Researcher: This site on a type III secretion system protein from Enterobacterales mixes exposed hydrophobic side chains, charged groups and a strand open to backbone pairing. How can a 64-residue minibinder cover the greasy parts while satisfying the polar ones?

Target: MDMDLVVVRNLQLFFRFAELPYTEVKPCMEWRIGQRAVFVEVHQQRILLTTGRLNPQANLEELRTLQQRWRLERFYGIPQRIYLLSTGIMVSCSPHTASGAEFWYQIYKQQYALLKTLEGEWS

Starting binder: MVEIIDKNISGLTPEQKEDMKFFLKLLLRKLKRAGEKNAIVVILYEKPDGKALIVTVTVTVPKQ

Modeller: All structures and outcomes here are computed rather than measured, so real binding may differ. The binder's first strand pairs with the target backbone at Gln80, Ile82 and Leu84. Its second helix covers target Leu48 and Tyr83, with salt bridges on either side.

Researcher: Taking that as the working design, what do Asp19→Tyr and Leu26→Phe do in that helix?

Modeller: Predicted binding is essentially unchanged. Position 19 trades salt bridges with target Arg46 and Arg81 for packing and hydrogen bonds to the backbone of target Pro79 and Ser94. Position 26 keeps target Leu48 but loses His43. Gains and losses may cancel, and neither change is kept.

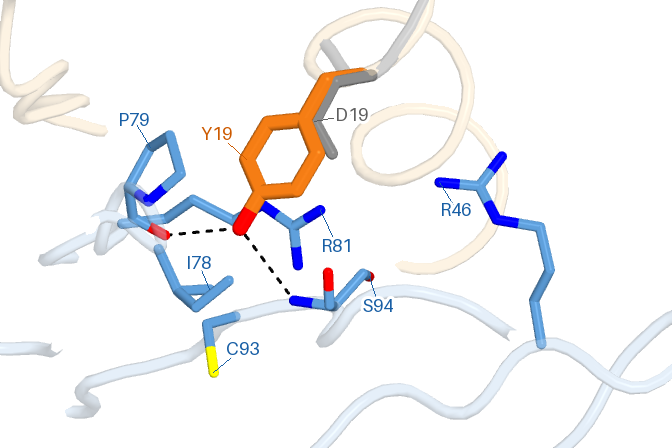
Asp19→Tyr, old side chain gray and new orange, with target residues including Arg46, Pro79, Arg81 and Ser94 in blue. These views use one predicted model apiece and draw its polar contacts as dashes; the text counts only contacts that most of the models share.

Researcher: What about Leu27→Ser and Leu31→His, further along?

Modeller: Predicted affinity is lower. Leu27 rests against target Tyr83, and Leu31 grazes target Leu85. The candidate cannot be placed reliably, so lost hydrophobic cover is only a plausible cause.

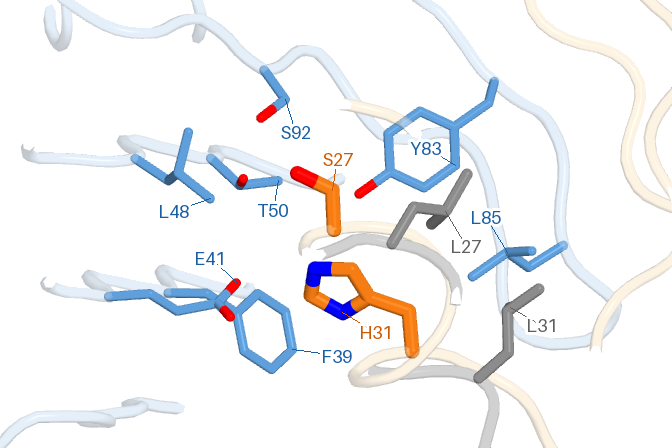
Leu27→Ser and Leu31→His, with target Leu48, Tyr83 and Leu85.

Researcher: And Lys30→Trp in the helix, with Ala52→Phe in the second strand?

Modeller: The pair is predicted to diminish binding. Lys30 lies against target Phe39 and forms a salt bridge with Glu41, which tryptophan cannot do. Ala52 has no steady partner, and where either new ring would sit is uncertain.

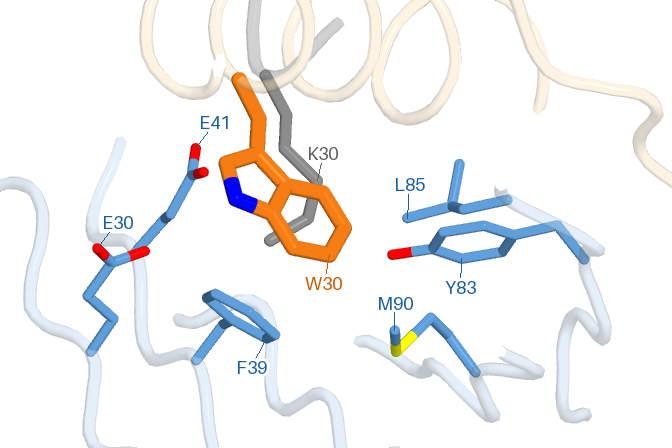
Lys30→Trp, with target Phe39, Glu41 and Tyr83.

Researcher: How does Phe23→Leu fare with Lys51→Glu?

Modeller: Predicted binding is reduced. From the helix, Phe23 spans target Leu48, Arg81 and Tyr83, whereas leucine misses Tyr83. Position 51 has no stable contact either way, which points toward the lost ring, though the charge reversal could contribute.

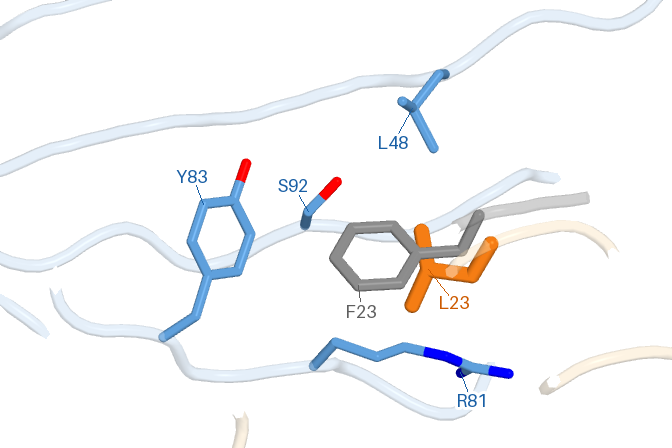
Phe23→Leu, with target Leu48, Arg81 and Tyr83.

Researcher: Suppose Phe23→Leu comes with Phe22→Gln, Glu46→Asp and Ala52→Tyr.

Modeller: Predicted affinity is far lower. The helix gives up two rings, including the one against target His43 and Arg46, while the two strand positions have no steady contacts to lose. Missing aromatic packing may be responsible, but the modelled arrangement is unreliable.

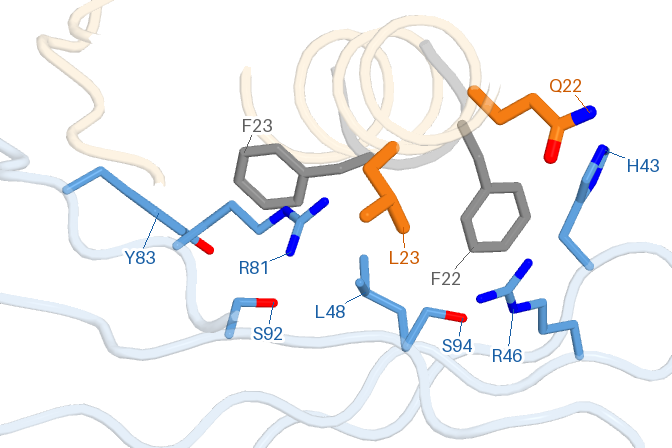
Phe22→Gln and Phe23→Leu, with target His43, Arg46, Leu48 and Tyr83.

Researcher: What follows from Leu27→Val and, in the first strand, Val42→Met?

Modeller: They are predicted to diminish binding. Val42 meets target Leu63 and pairs with the backbone of target Ile82. Methionine may suit a strand less well, or valine at 27 may fall short of target Tyr83; no dependable structure settles it.

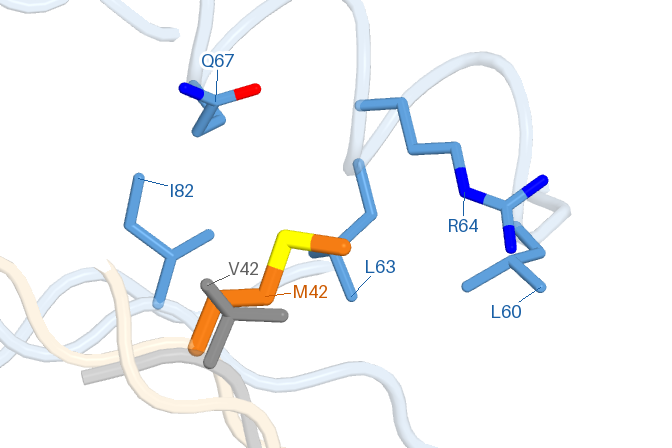
Val42→Met, with target Leu63, Gln67 and Ile82.

Researcher: Consider Arg29→Tyr, Val41→Leu, Gly50→Trp and Lys51→Gln.

Modeller: This candidate has lower predicted affinity. Beforehand, Val41 sits against target Tyr83, Arg29 brushes target His43, and the other two lack steady partners. With the new placement uncertain, contacts cannot single out a cause.

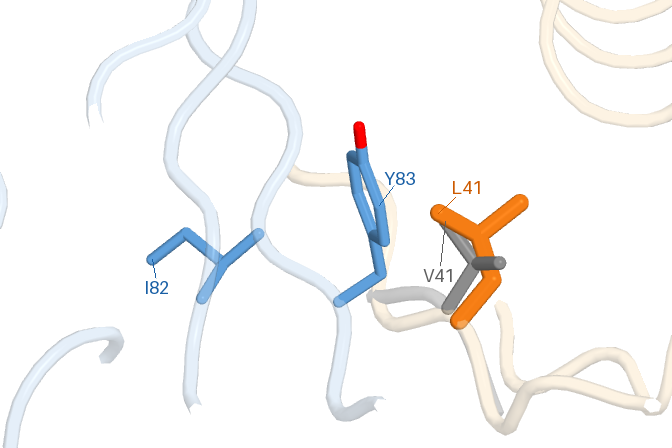
Val41→Leu, with target Ile82 and Tyr83.

Researcher: And Phe23→Ser with Val42→Ala?

Modeller: Predicted binding is reduced. Both remove hydrophobic bulk, from the helix facing target Leu48 and Tyr83 and from the strand facing target Leu63. That probably leaves those surfaces less covered, although the new geometry is unclear.

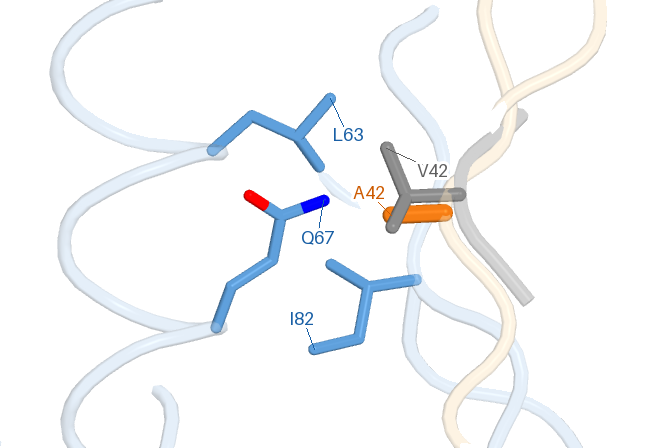
Val42→Ala, with target Leu63, Gln67 and Ile82.

Researcher: What of Arg29→Lys and Leu44→Ala?

Modeller: Predicted affinity is about the same, so the starting sequence remains the working design. Lys29 skims target His43 as arginine does. In the strand, Ala44 still touches target Trp70 but loses the backbone hydrogen bond to Gln80. A new contact between binder Glu46 and target Leu72 may compensate.

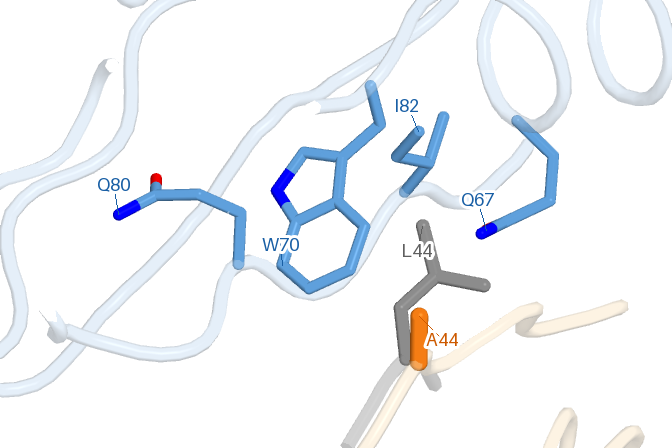
Leu44→Ala, with target Trp70 and Gln80.

Researcher: How about Phe22→Trp and Leu44→Phe?

Modeller: Predicted binding is improved, and both enter the working design. Trp22 keeps target His43 and Arg46 and adds Leu48 and Ser94. Phe44 retains the backbone bond and extends its packing from target Trp70 to Gln67, Gln80 and Ile82. Binder Glu46 and Ala52 also gain contacts, while Lys30 leaves target Phe39. Broader coverage probably helps, but neither ring can be credited alone.

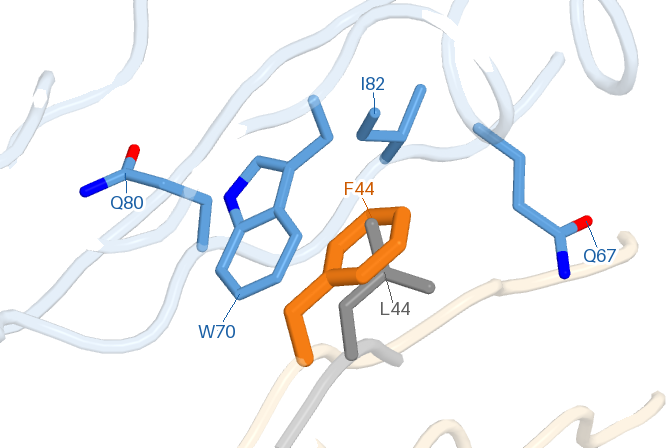
Leu44→Phe, with target Gln67, Trp70, Gln80 and Ile82.

Researcher: From there, what do Ile40→Leu and Tyr45→Lys do in the first strand?

Modeller: They lower predicted affinity. Leu40 reaches target Leu63 as well as Leu60, but Lys45 hardly meets target Pro79, where tyrosine lies snugly. Aromatic faces suit proline rings, so that loss may matter, along with packing lost at binder positions 23, 44 and 52.

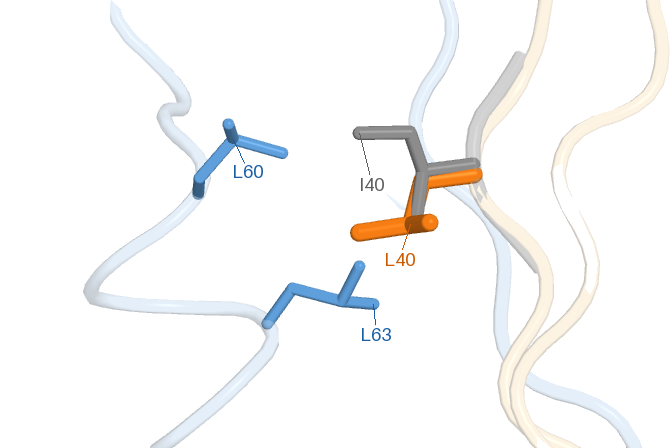
Ile40→Leu, with target Leu60 and Leu63.

Researcher: And Glu36→Arg in the loop, with Ile54→Thr in the second strand?

Modeller: Predicted binding is reduced. Glu36 hydrogen-bonds to the side chain and backbone of target Ser86; arginine, a donor rather than an acceptor, only grazes that loop. Thr54 swaps packing against target Gln67 for a hydrogen bond. Either could contribute, and some packing elsewhere is lost too.

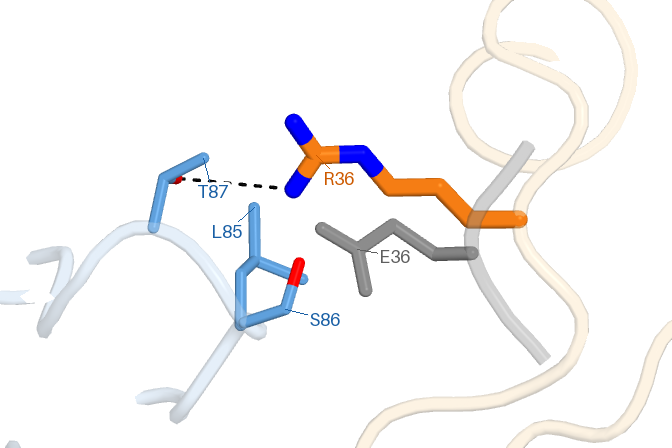
Glu36→Arg, with target Leu85, Ser86 and Thr87.

Researcher: What happens with Leu27→Phe and Val42→Ile?

Modeller: Together they are predicted to boost binding, and both are kept. Phe27 stays on target Tyr83. Ile42 preserves its contacts and adds packing against target Ile82, though binder Phe23 and Ile40 lose some. Isoleucine plausibly fills more space while retaining the branching that strands favor.

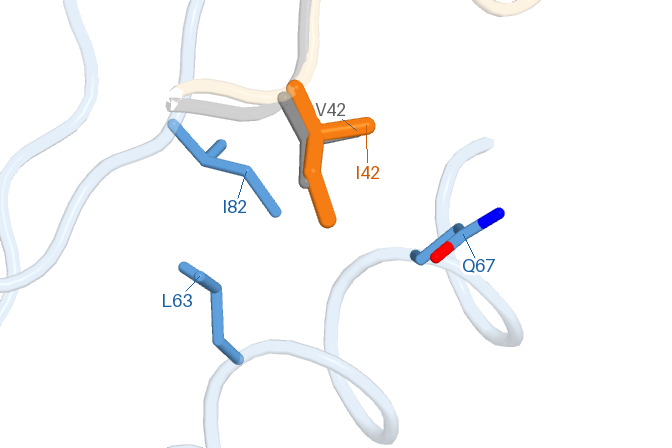
Val42→Ile, with target Leu63, Gln67 and Ile82.

Researcher: Does Phe44→Leu with Glu46→Gln make a difference?

Modeller: Predicted binding is about level, and the working design stays. Leu44 holds target Trp70 and the backbone bond to Gln80, despite narrower packing, while Gln46 still meets target Leu72. The ring at 44 therefore seems dispensable.

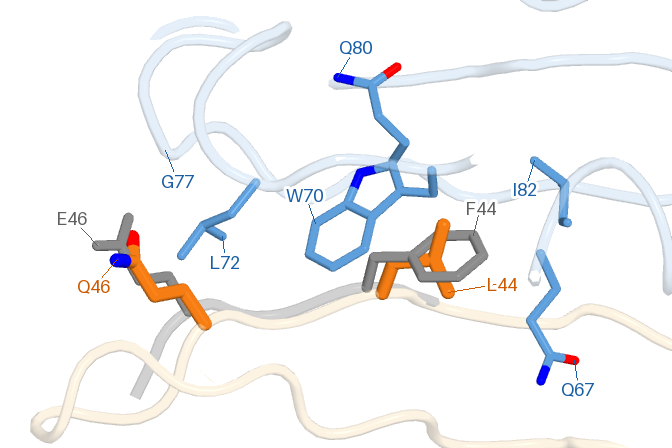
Phe44→Leu and Glu46→Gln, with target Trp70, Leu72 and Gln80.

Researcher: What if Phe44→Leu accompanies Ala34→Leu, Ile40→Val and Ile43→Phe?

Modeller: Predicted affinity is higher, and all four carry forward. Phe43 lies against target Arg81, as isoleucine does, but a ring could add a cation–π attraction. Val40 settles against target Leu60, Leu34 brushes target Leu85, and Leu44 covers target Trp70, Gln80 and Ile82. Binder Lys30 also gains a hydrogen bond to target Tyr83. The contributions cannot be separated.

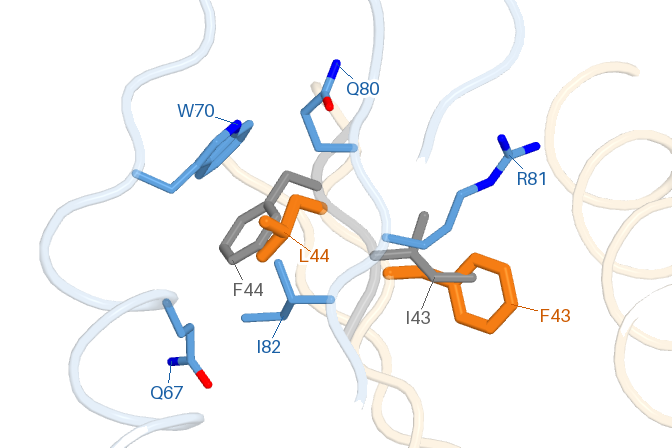
Ile43→Phe and Phe44→Leu, with target Trp70, Gln80, Arg81 and Ile82.

Researcher: How do Phe23→Asn, Leu31→Ile, Glu36→Met and Val40→Ala compare?

Modeller: That set is predicted to diminish binding. Asn23 hydrogen-bonds to target Arg81 and Ser94 but abandons Leu48 and Tyr83. Met36 loses the bonds to target Ser86, Ala40 leaves target Leu60, and Ile31 has no steady contact. Binder Asp19 also loses its salt bridge to target Arg81. The new polar contacts apparently cannot repay all this.

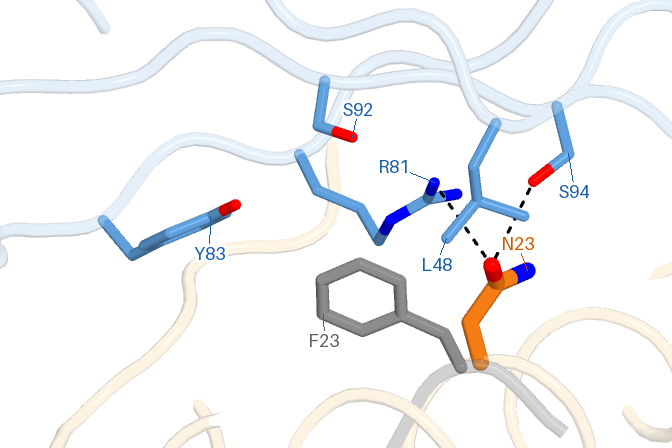
Phe23→Asn, with target Leu48, Arg81, Tyr83 and Ser94.

Researcher: And Ser10→Leu in the first helix, with Leu26→Ile in the second?

Modeller: Predicted binding is improved, so both are adopted. Position 26 touches target His43 before and after, and position 10 has no stable partner in either case. The contacts do not explain this gain.

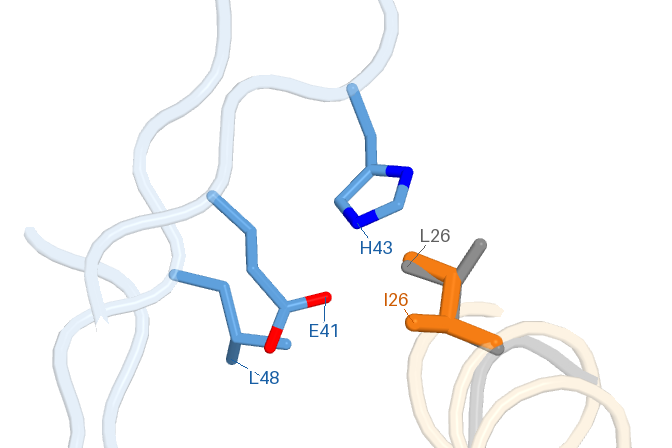
Leu26→Ile, with target Glu41, His43 and Leu48.

Researcher: Which design is best overall?

Modeller: That candidate, with a confidently modelled interface and predicted binding far better than at the start. It carries Ser10→Leu, Phe22→Trp, Leu26→Ile, Leu27→Phe, Ala34→Leu, Ile40→Val, Val42→Ile and Ile43→Phe, with position 44 back at leucine.

Final binder: MVEIIDKNILGLTPEQKEDMKWFLKIFLRKLKRLGEKNAVVIFLYEKPDGKALIVTVTVTVPKQ

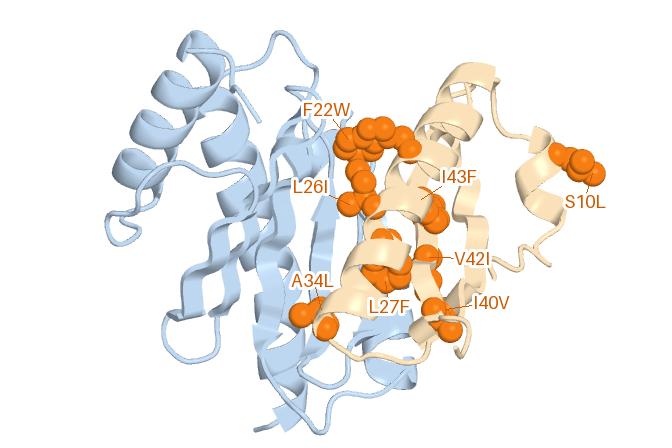
The final complex, target pale blue and binder pale orange, with side chains that differ from the start as orange spheres.

Researcher: So what does this target want from a binder?

Modeller: The predictions favor a paired strand bearing hydrophobic side chains: isoleucine at 42 against target Leu63 and Ile82, leucine or phenylalanine at 44 against target Trp70, and rings at 43 and 45 beside target Arg81 and Pro79. On the helix, they favor aromatics at 22, 23 and 27, covering the patch around target Leu48 and Tyr83.

Around that core, they favor matched polar partners: Asp19 for target Arg46 and Arg81, though tyrosine appears tolerated; Lys30 for target Glu41; and Glu36 for target Ser86. They argue against shrinking binder positions 23 or 27, making them polar, or giving up Lys30 or Glu36. Because every candidate combines changes, each preference remains an inference.